Mutations at a nanobody interface with CheW

A binder for this site on the chemotaxis protein CheW from Gluconobacter faced a mixed surface, made mostly of β-strands in which aliphatic side chains lay beside charged and polar ones. The chemical problem was to cover the hydrophobic groups without leaving their polar neighbours stripped of water and short of hydrogen-bond partners.

Target sequence: MSQILIFSSNNQEYSIDIRCVKEIRNWINSTPVPDSSEFLEGIINIRGSVIPLIDFSKKINASGMKHEKKAIIVVEGNNKIISFSVEDVLEILDFEQENLKDFSNLNLNENCSFFEGIINLENRNIFKIDESLFIKDCIHGD

Starting nanobody: QVQLVESGGGLVQAEGSLRLSCLVSGDISNAFAWGWYRQAPGKQREFVARITASGTLSYADSVRGRFTISKDNSKKTLYLQMGSLQPEDTAVYYCRLLLFEMYWGQGTQVTVSS

None of these binders was made or assayed; all structures and binding effects were computed. Residues were numbered sequentially along each chain, not by an antibody scheme.

In the starting model, the binder's CDR1 lay against target I24, R25, N26, A71, V89 and L90. CDR2 gathered hydroxyl groups around target D88, while binder R50 and framework Y37 engaged target E91. CDR3 covered target E23, I24, V89, E91 and I92. Each trial began from the best design so far.

1. F32Q replaced a CDR1 phenylalanine that rested against target I24, R25, A71 and V89. The variant was far superior by the score and became the best design so far. Glutamine kept the contacts with target I24 and V89 and added a hydrogen bond to N26. Binder N30 gained contact with target R25 and a bond to the N26 backbone, and binder R50 bonded to the backbone of target L90, although binder S54 left target K70. Glutamine probably suited this boundary because its methylenes could meet the aliphatic residues while its amide found a polar partner.

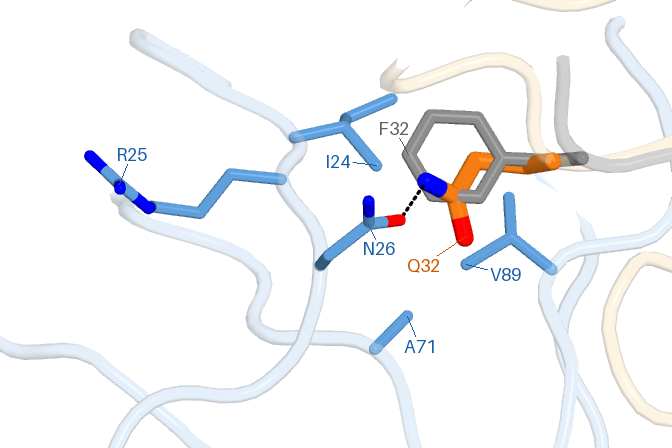
F32Q beside target I24, R25, N26, A71 and V89, with the old side chain gray, the new one orange and target residues blue. Here and below, any dashes link polar atoms that lie close in one sampled model; a bond that most other predictions lack is treated as absent in the text.

2. E101V removed a CDR3 carboxylate from a residue that only grazed target I92. The mutation was predicted to be neutral and was not kept. Valine stayed just as peripheral, which may explain why added hydrophobicity brought nothing. Elsewhere, binder S54 regained target K70, and binder D61 lost a hydrogen bond to target N123.

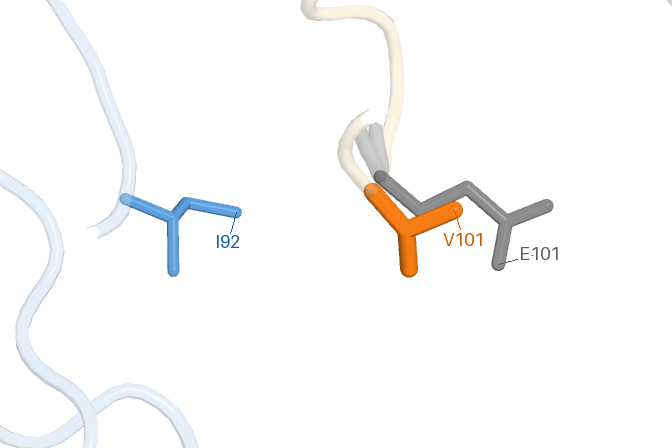
E101V beside target I92.

3. L98E put an acid in place of the CDR3 leucine lying against target V89 and E91. This made a far poorer predicted binder, and leucine stayed. The nanobody adopted a different pose, in which its E98 had no consistent partner. Lost hydrophobic packing and repulsion from target E91 were both plausible causes.

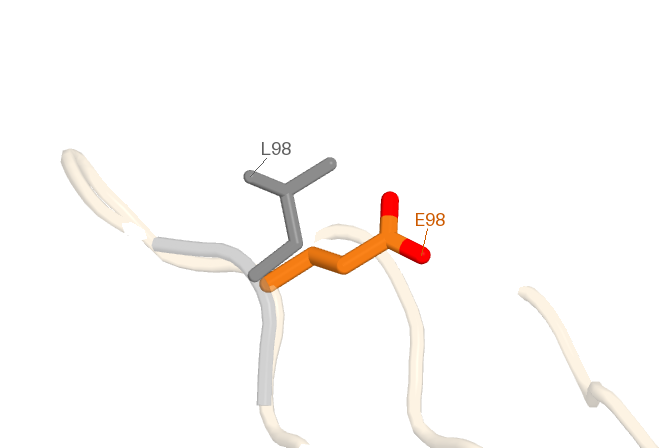
L98E, with the earlier binder superimposed on the variant's pose.

4. T56I exchanged a CDR2 threonine, hydrogen-bonded to target D88, for a nonpolar residue with the same β-branching. It was inferior by the score and was dropped. Isoleucine scarcely reached target D88 and had no hydroxyl to offer the carboxylate, which probably accounted for the cost.

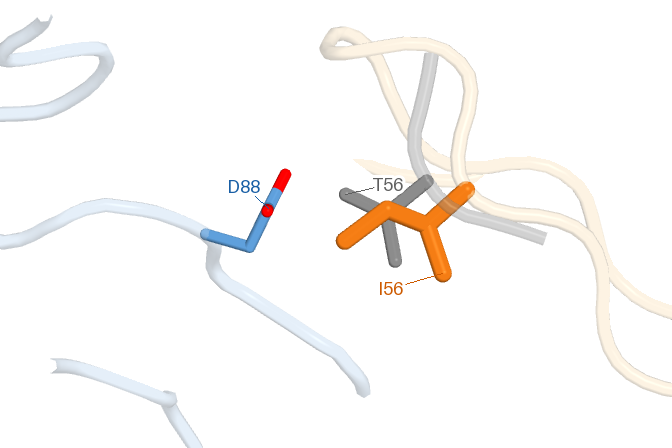
T56I beside target D88.

5. T52S removed a methyl group from another CDR2 threonine, which both touched target D88 and hydrogen-bonded to it. The score was essentially unchanged, so threonine remained. Serine preserved both interactions, suggesting that the hydroxyl mattered more than the methyl. The backbone of binder S54 gained a bond to target D88, while target L90 lost its contact with binder A33 and its backbone bond to binder R50.

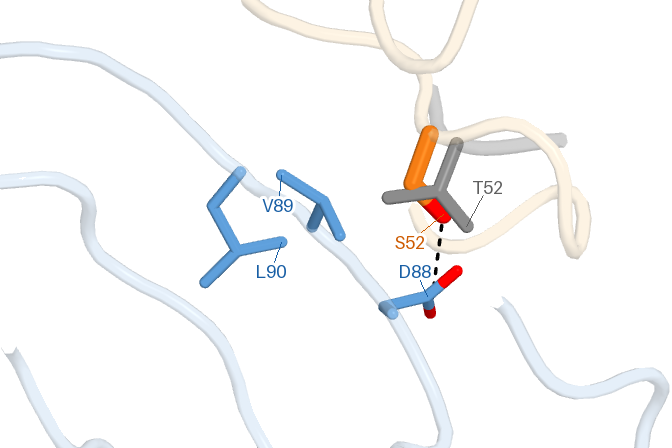
T52S with target D88, V89 and L90.

6. Q32Y placed a phenol where the CDR1 glutamine met target I24 and V89 and bonded to N26. Predicted to be strongly deleterious, it was discarded. The complex could not be modelled with confidence, so no new contacts could be read. With phenylalanine also well behind glutamine, the position seemed to prefer a slender, flexible polar side chain to a ring.

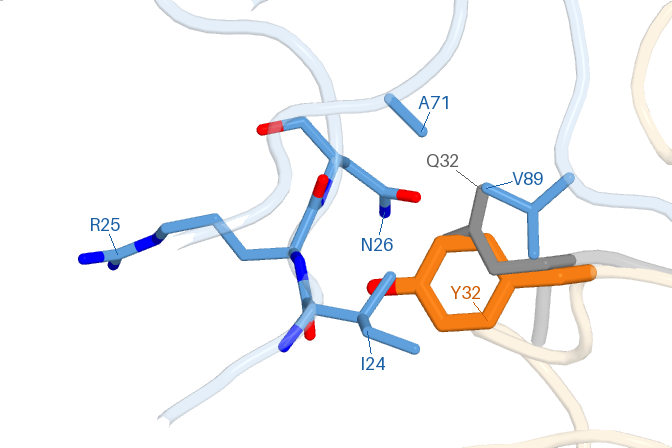
Q32Y with target I24, R25, N26, A71 and V89.

7. A33P introduced proline at the CDR1 alanine that touched target L90. The result was a poorer predicted binder, and alanine was retained. Proline reached both target V89 and L90, but the pose shifted. Binder N30 lost its hold on target R25 and the N26 backbone. Binder S29 traded its backbone bond to target N26 for side-chain bonds to that residue and to the target backbone at I24 and N26. Proline's constrained backbone may have displaced the loop at a cost that the new contacts did not repay.

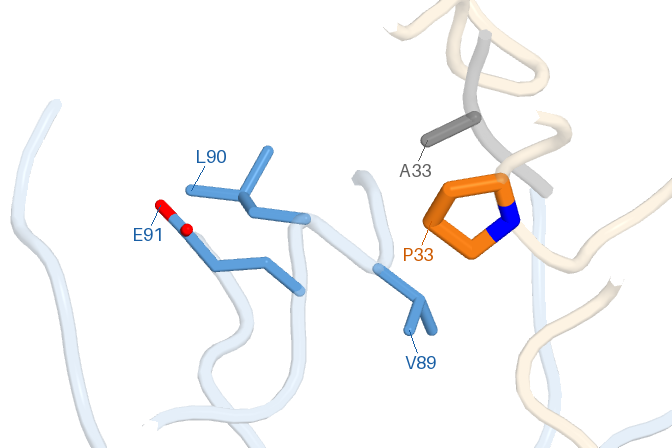
A33P with target V89, L90 and E91.

8. A53R/E101S changed a CDR2 alanine at the fringe of target D88 and the CDR3 glutamate at the fringe of target I92. The pair was superior by the score, and both mutations were carried forward. Binder R53 formed a salt bridge with target D88, lay along K70 and bonded to the target backbone at K69 and E87. Binder S101 remained marginal. The arginine's reach offered a likely explanation, but neither mutation was tried alone.

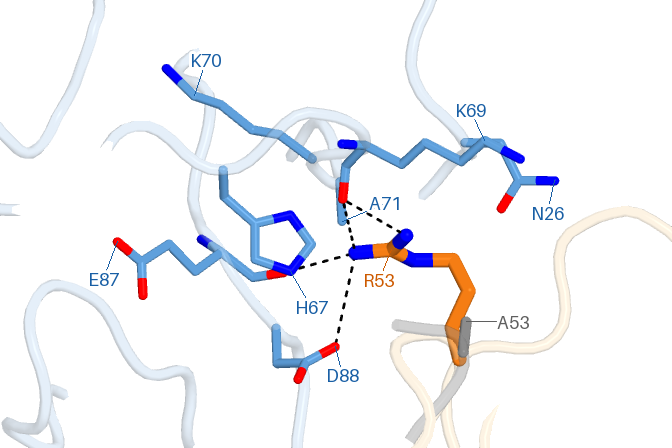
A53R with target N26, H67, K69, K70, A71, E87 and D88.

9. N30I/L99R replaced the CDR1 asparagine that leaned on target R25 and bonded to the N26 backbone, together with a CDR3 leucine that brushed target I24. By the score the variant was far inferior, and it was set aside. No reliable binding geometry emerged. Isoleucine could not supply the amide's hydrogen bond, and arginine might have disturbed CDR3, but the two effects could not be separated.

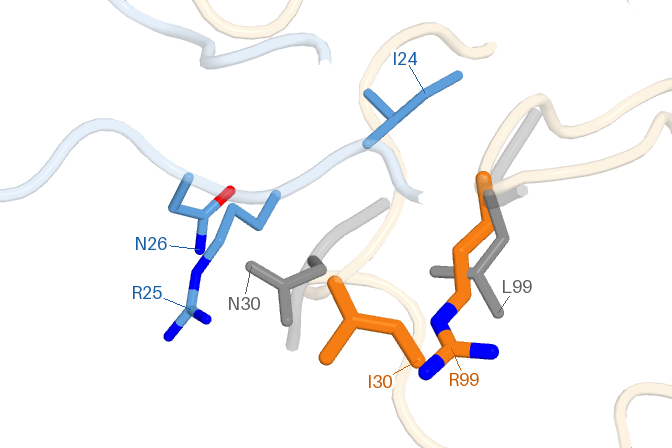
N30I/L99R with target I24, R25 and N26.

10. L98Y enlarged the CDR3 leucine, which now sat against target V89, L90, E91 and I92. The change was predicted to be highly deleterious and was not adopted. The nanobody could no longer be placed with confidence, possibly because a long, rigid ring did not fit where leucine had met the strand.

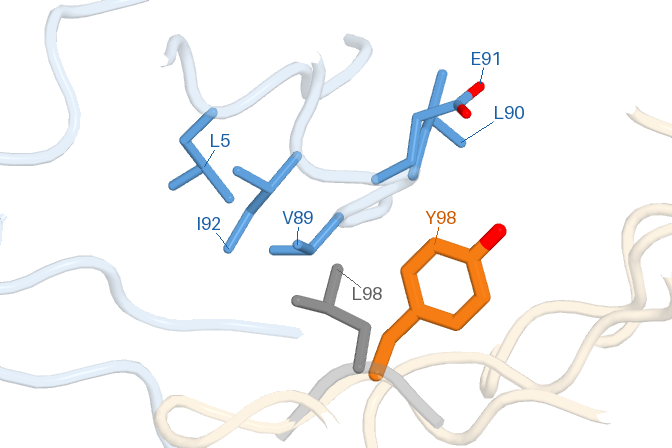
L98Y with target L5, V89, L90, E91 and I92.

11. N30D/S54Y altered the CDR1 asparagine contacting target R25 and the N26 backbone, and a CDR2 serine bonded to target D88. Together they gave a much poorer predicted binder, and neither was kept. The modelled pose was too uncertain to interpret. Tyrosine might have crowded the hydroxyl cluster around target D88, although the new charge in CDR1 could also have contributed.

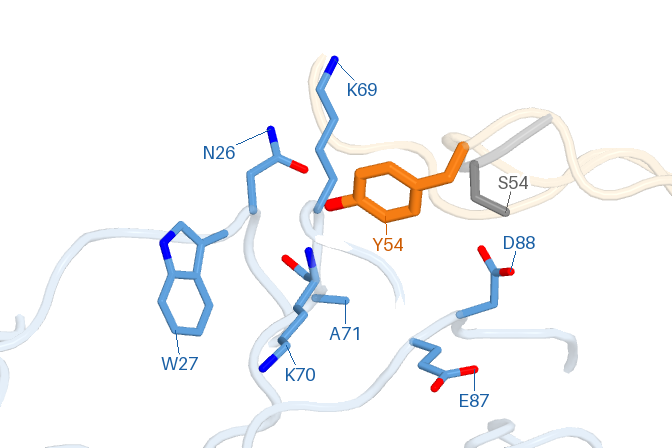
S54Y with target N26, W27, K69, K70, A71, E87 and D88.

12. T52S again trimmed the CDR2 threonine that touched and bonded to target D88, this time with binder R53 next to it. The predicted effect was neutral, leaving the best design so far unchanged. Serine maintained both interactions, so the methyl appeared dispensable in either background.

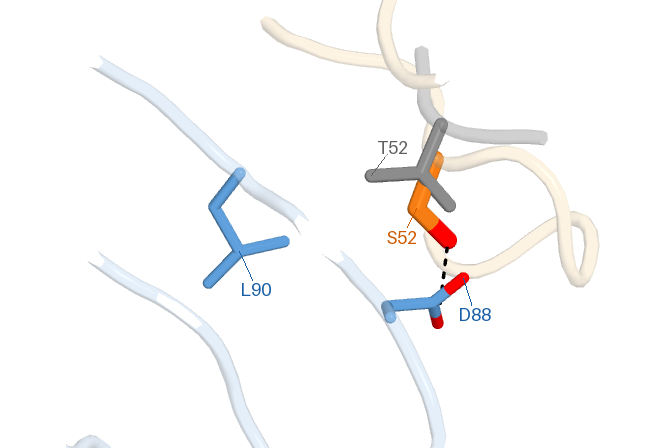
T52S with target D88 and L90.

13. N30D/F100Y changed the CDR1 asparagine at target R25 and N26, and added a hydroxyl to the CDR3 phenylalanine covering target V21, K22 and E23. The variant scored about level and was not carried forward. Binder D30 kept the asparagine's contacts and added a bond to the side chain of target N26, whereas binder Y100 left its patch and only skimmed target I24. A gain and a loss may have cancelled, or both may have mattered little. Tolerance of aspartate here pointed to S54Y as the likelier problem in trial 11.

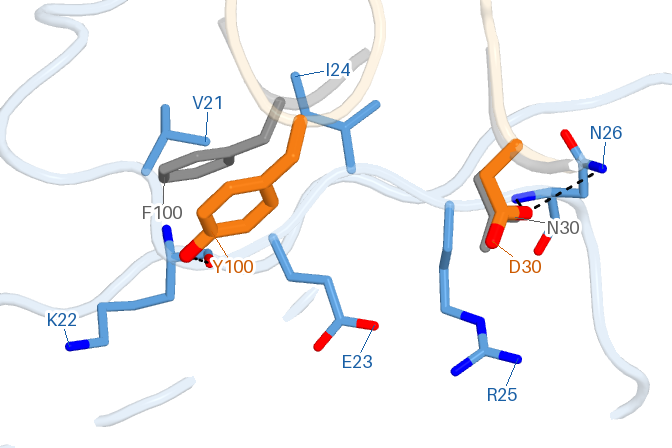
N30D/F100Y with target V21, K22, E23, I24, R25 and N26.

14. N30R/L98F lengthened the CDR1 residue next to target R25 and N26 and put a ring in place of the CDR3 leucine spanning target V89 to I92. This combination was far inferior by the score and was rejected. No dependable pose was obtained. Phenylalanine may have fitted as poorly as tyrosine, and arginine may have been repelled by target R25, but neither was isolated.

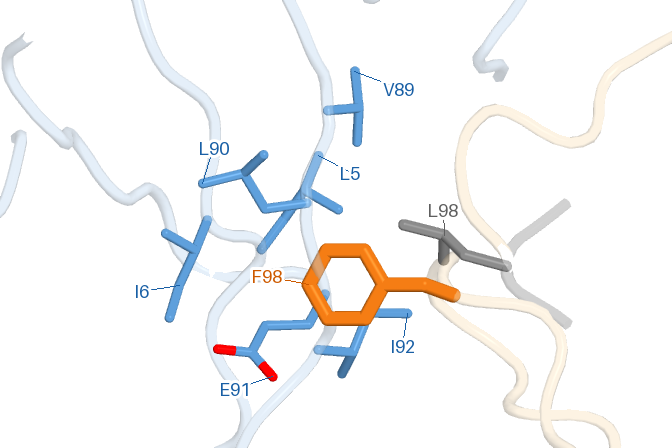
L98F, with the variant superimposed on the earlier design's pose, beside target L5, I6, V89, L90, E91 and I92.

15. S29E added a charge at a CDR1 serine whose backbone bonded to target N26. Predicted binding hardly moved, and serine stayed. Glutamate made the same bond, presumably because a main-chain interaction asked little of the side chain.

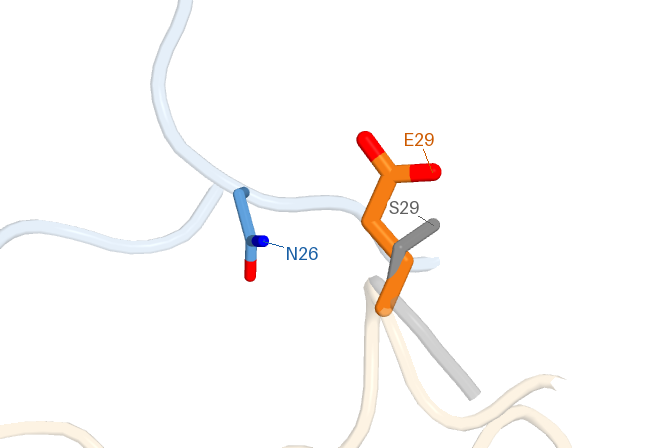
S29E beside target N26.

16. L98I moved the branch point of the CDR3 side chain lying across target V89, L90, E91 and I92. The isomer was a poorer predicted binder and was not retained. Isoleucine made only glancing contact with target V89, L90 and I92. Since size and hydrophobicity were nearly unchanged, leucine's advantage probably came from its shape.

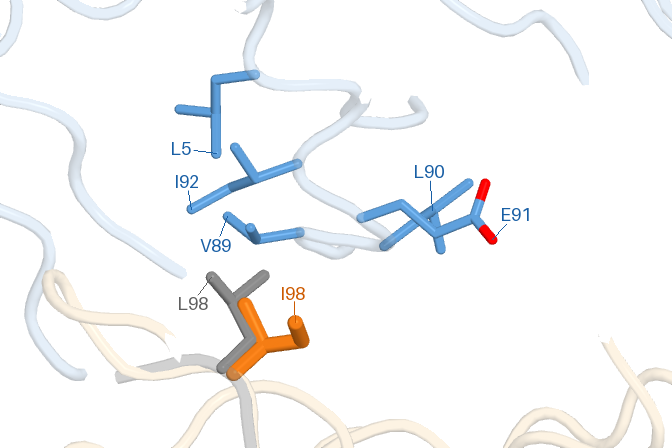
L98I with target L5, V89, L90, E91 and I92.

17. M102D substituted a short acid for the CDR3 methionine resting on target I92. It was predicted to be beneficial and was kept. Aspartate still lay against target I92, so its contacts did not explain the gain.

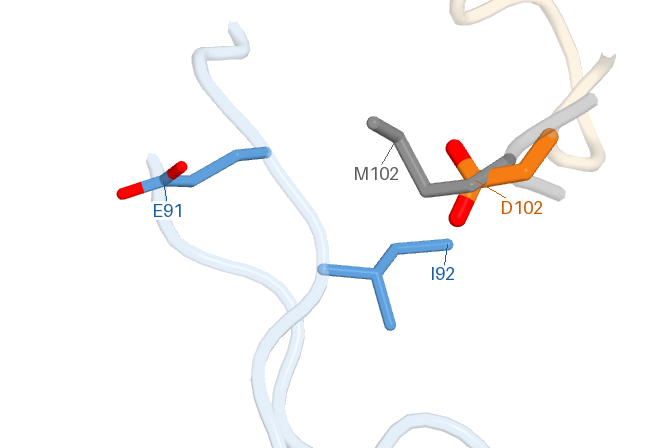
M102D with target E91 and I92.

The best design overall carried F32Q/A53R/E101S/M102D. It was far superior to the starting nanobody by the score, and its interface was predicted with confidence.

Final sequence: QVQLVESGGGLVQAEGSLRLSCLVSGDISNAQAWGWYRQAPGKQREFVARITRSGTLSYADSVRGRFTISKDNSKKTLYLQMGSLQPEDTAVYYCRLLLFSDYWGQGTQVTVSS

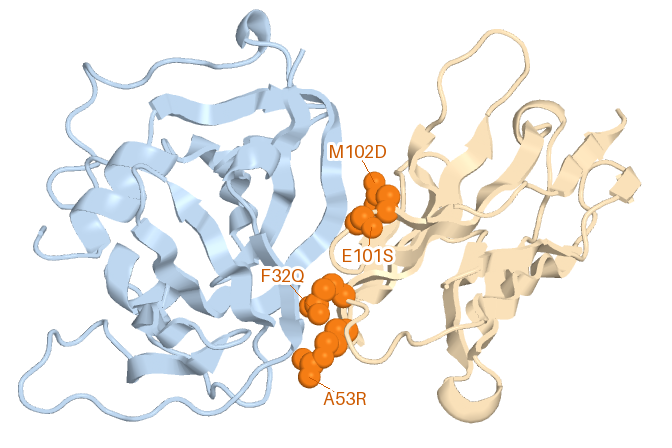
The whole final complex, with the target pale blue, the binder pale orange and side chains that differ from the start as orange spheres.

The predictions favored a binder that matched the target strand from D88 to I92 residue by residue. Its hydrophobic part called for leucine at binder position 98, with a small A33 against target L90. Target D88 was best met by small hydroxyl-bearing side chains in CDR2: threonine or serine at 52, serine at 54 and threonine at 56. Binder R53 was favored together with S101, although its contacts were not among those seen in the final model. Binder Y37 and R50 paired with target E91, and binder R96 bonded to the backbone of target I92, but these positions were never varied.

Along target I24 to N26, the predictions favored glutamine at binder position 32, supported by asparagine or possibly aspartate at 30. Binder positions 29 and 101 tolerated the changes tried, and 102 preferred aspartate to methionine. The changes to avoid were an aromatic ring at binder position 32, proline at 33, isoleucine at 56, and an acidic, aromatic or β-branched residue at 98. Bulk at 54, isoleucine or arginine at 30 and arginine at 99 were also suspect, though only on the evidence of paired mutations.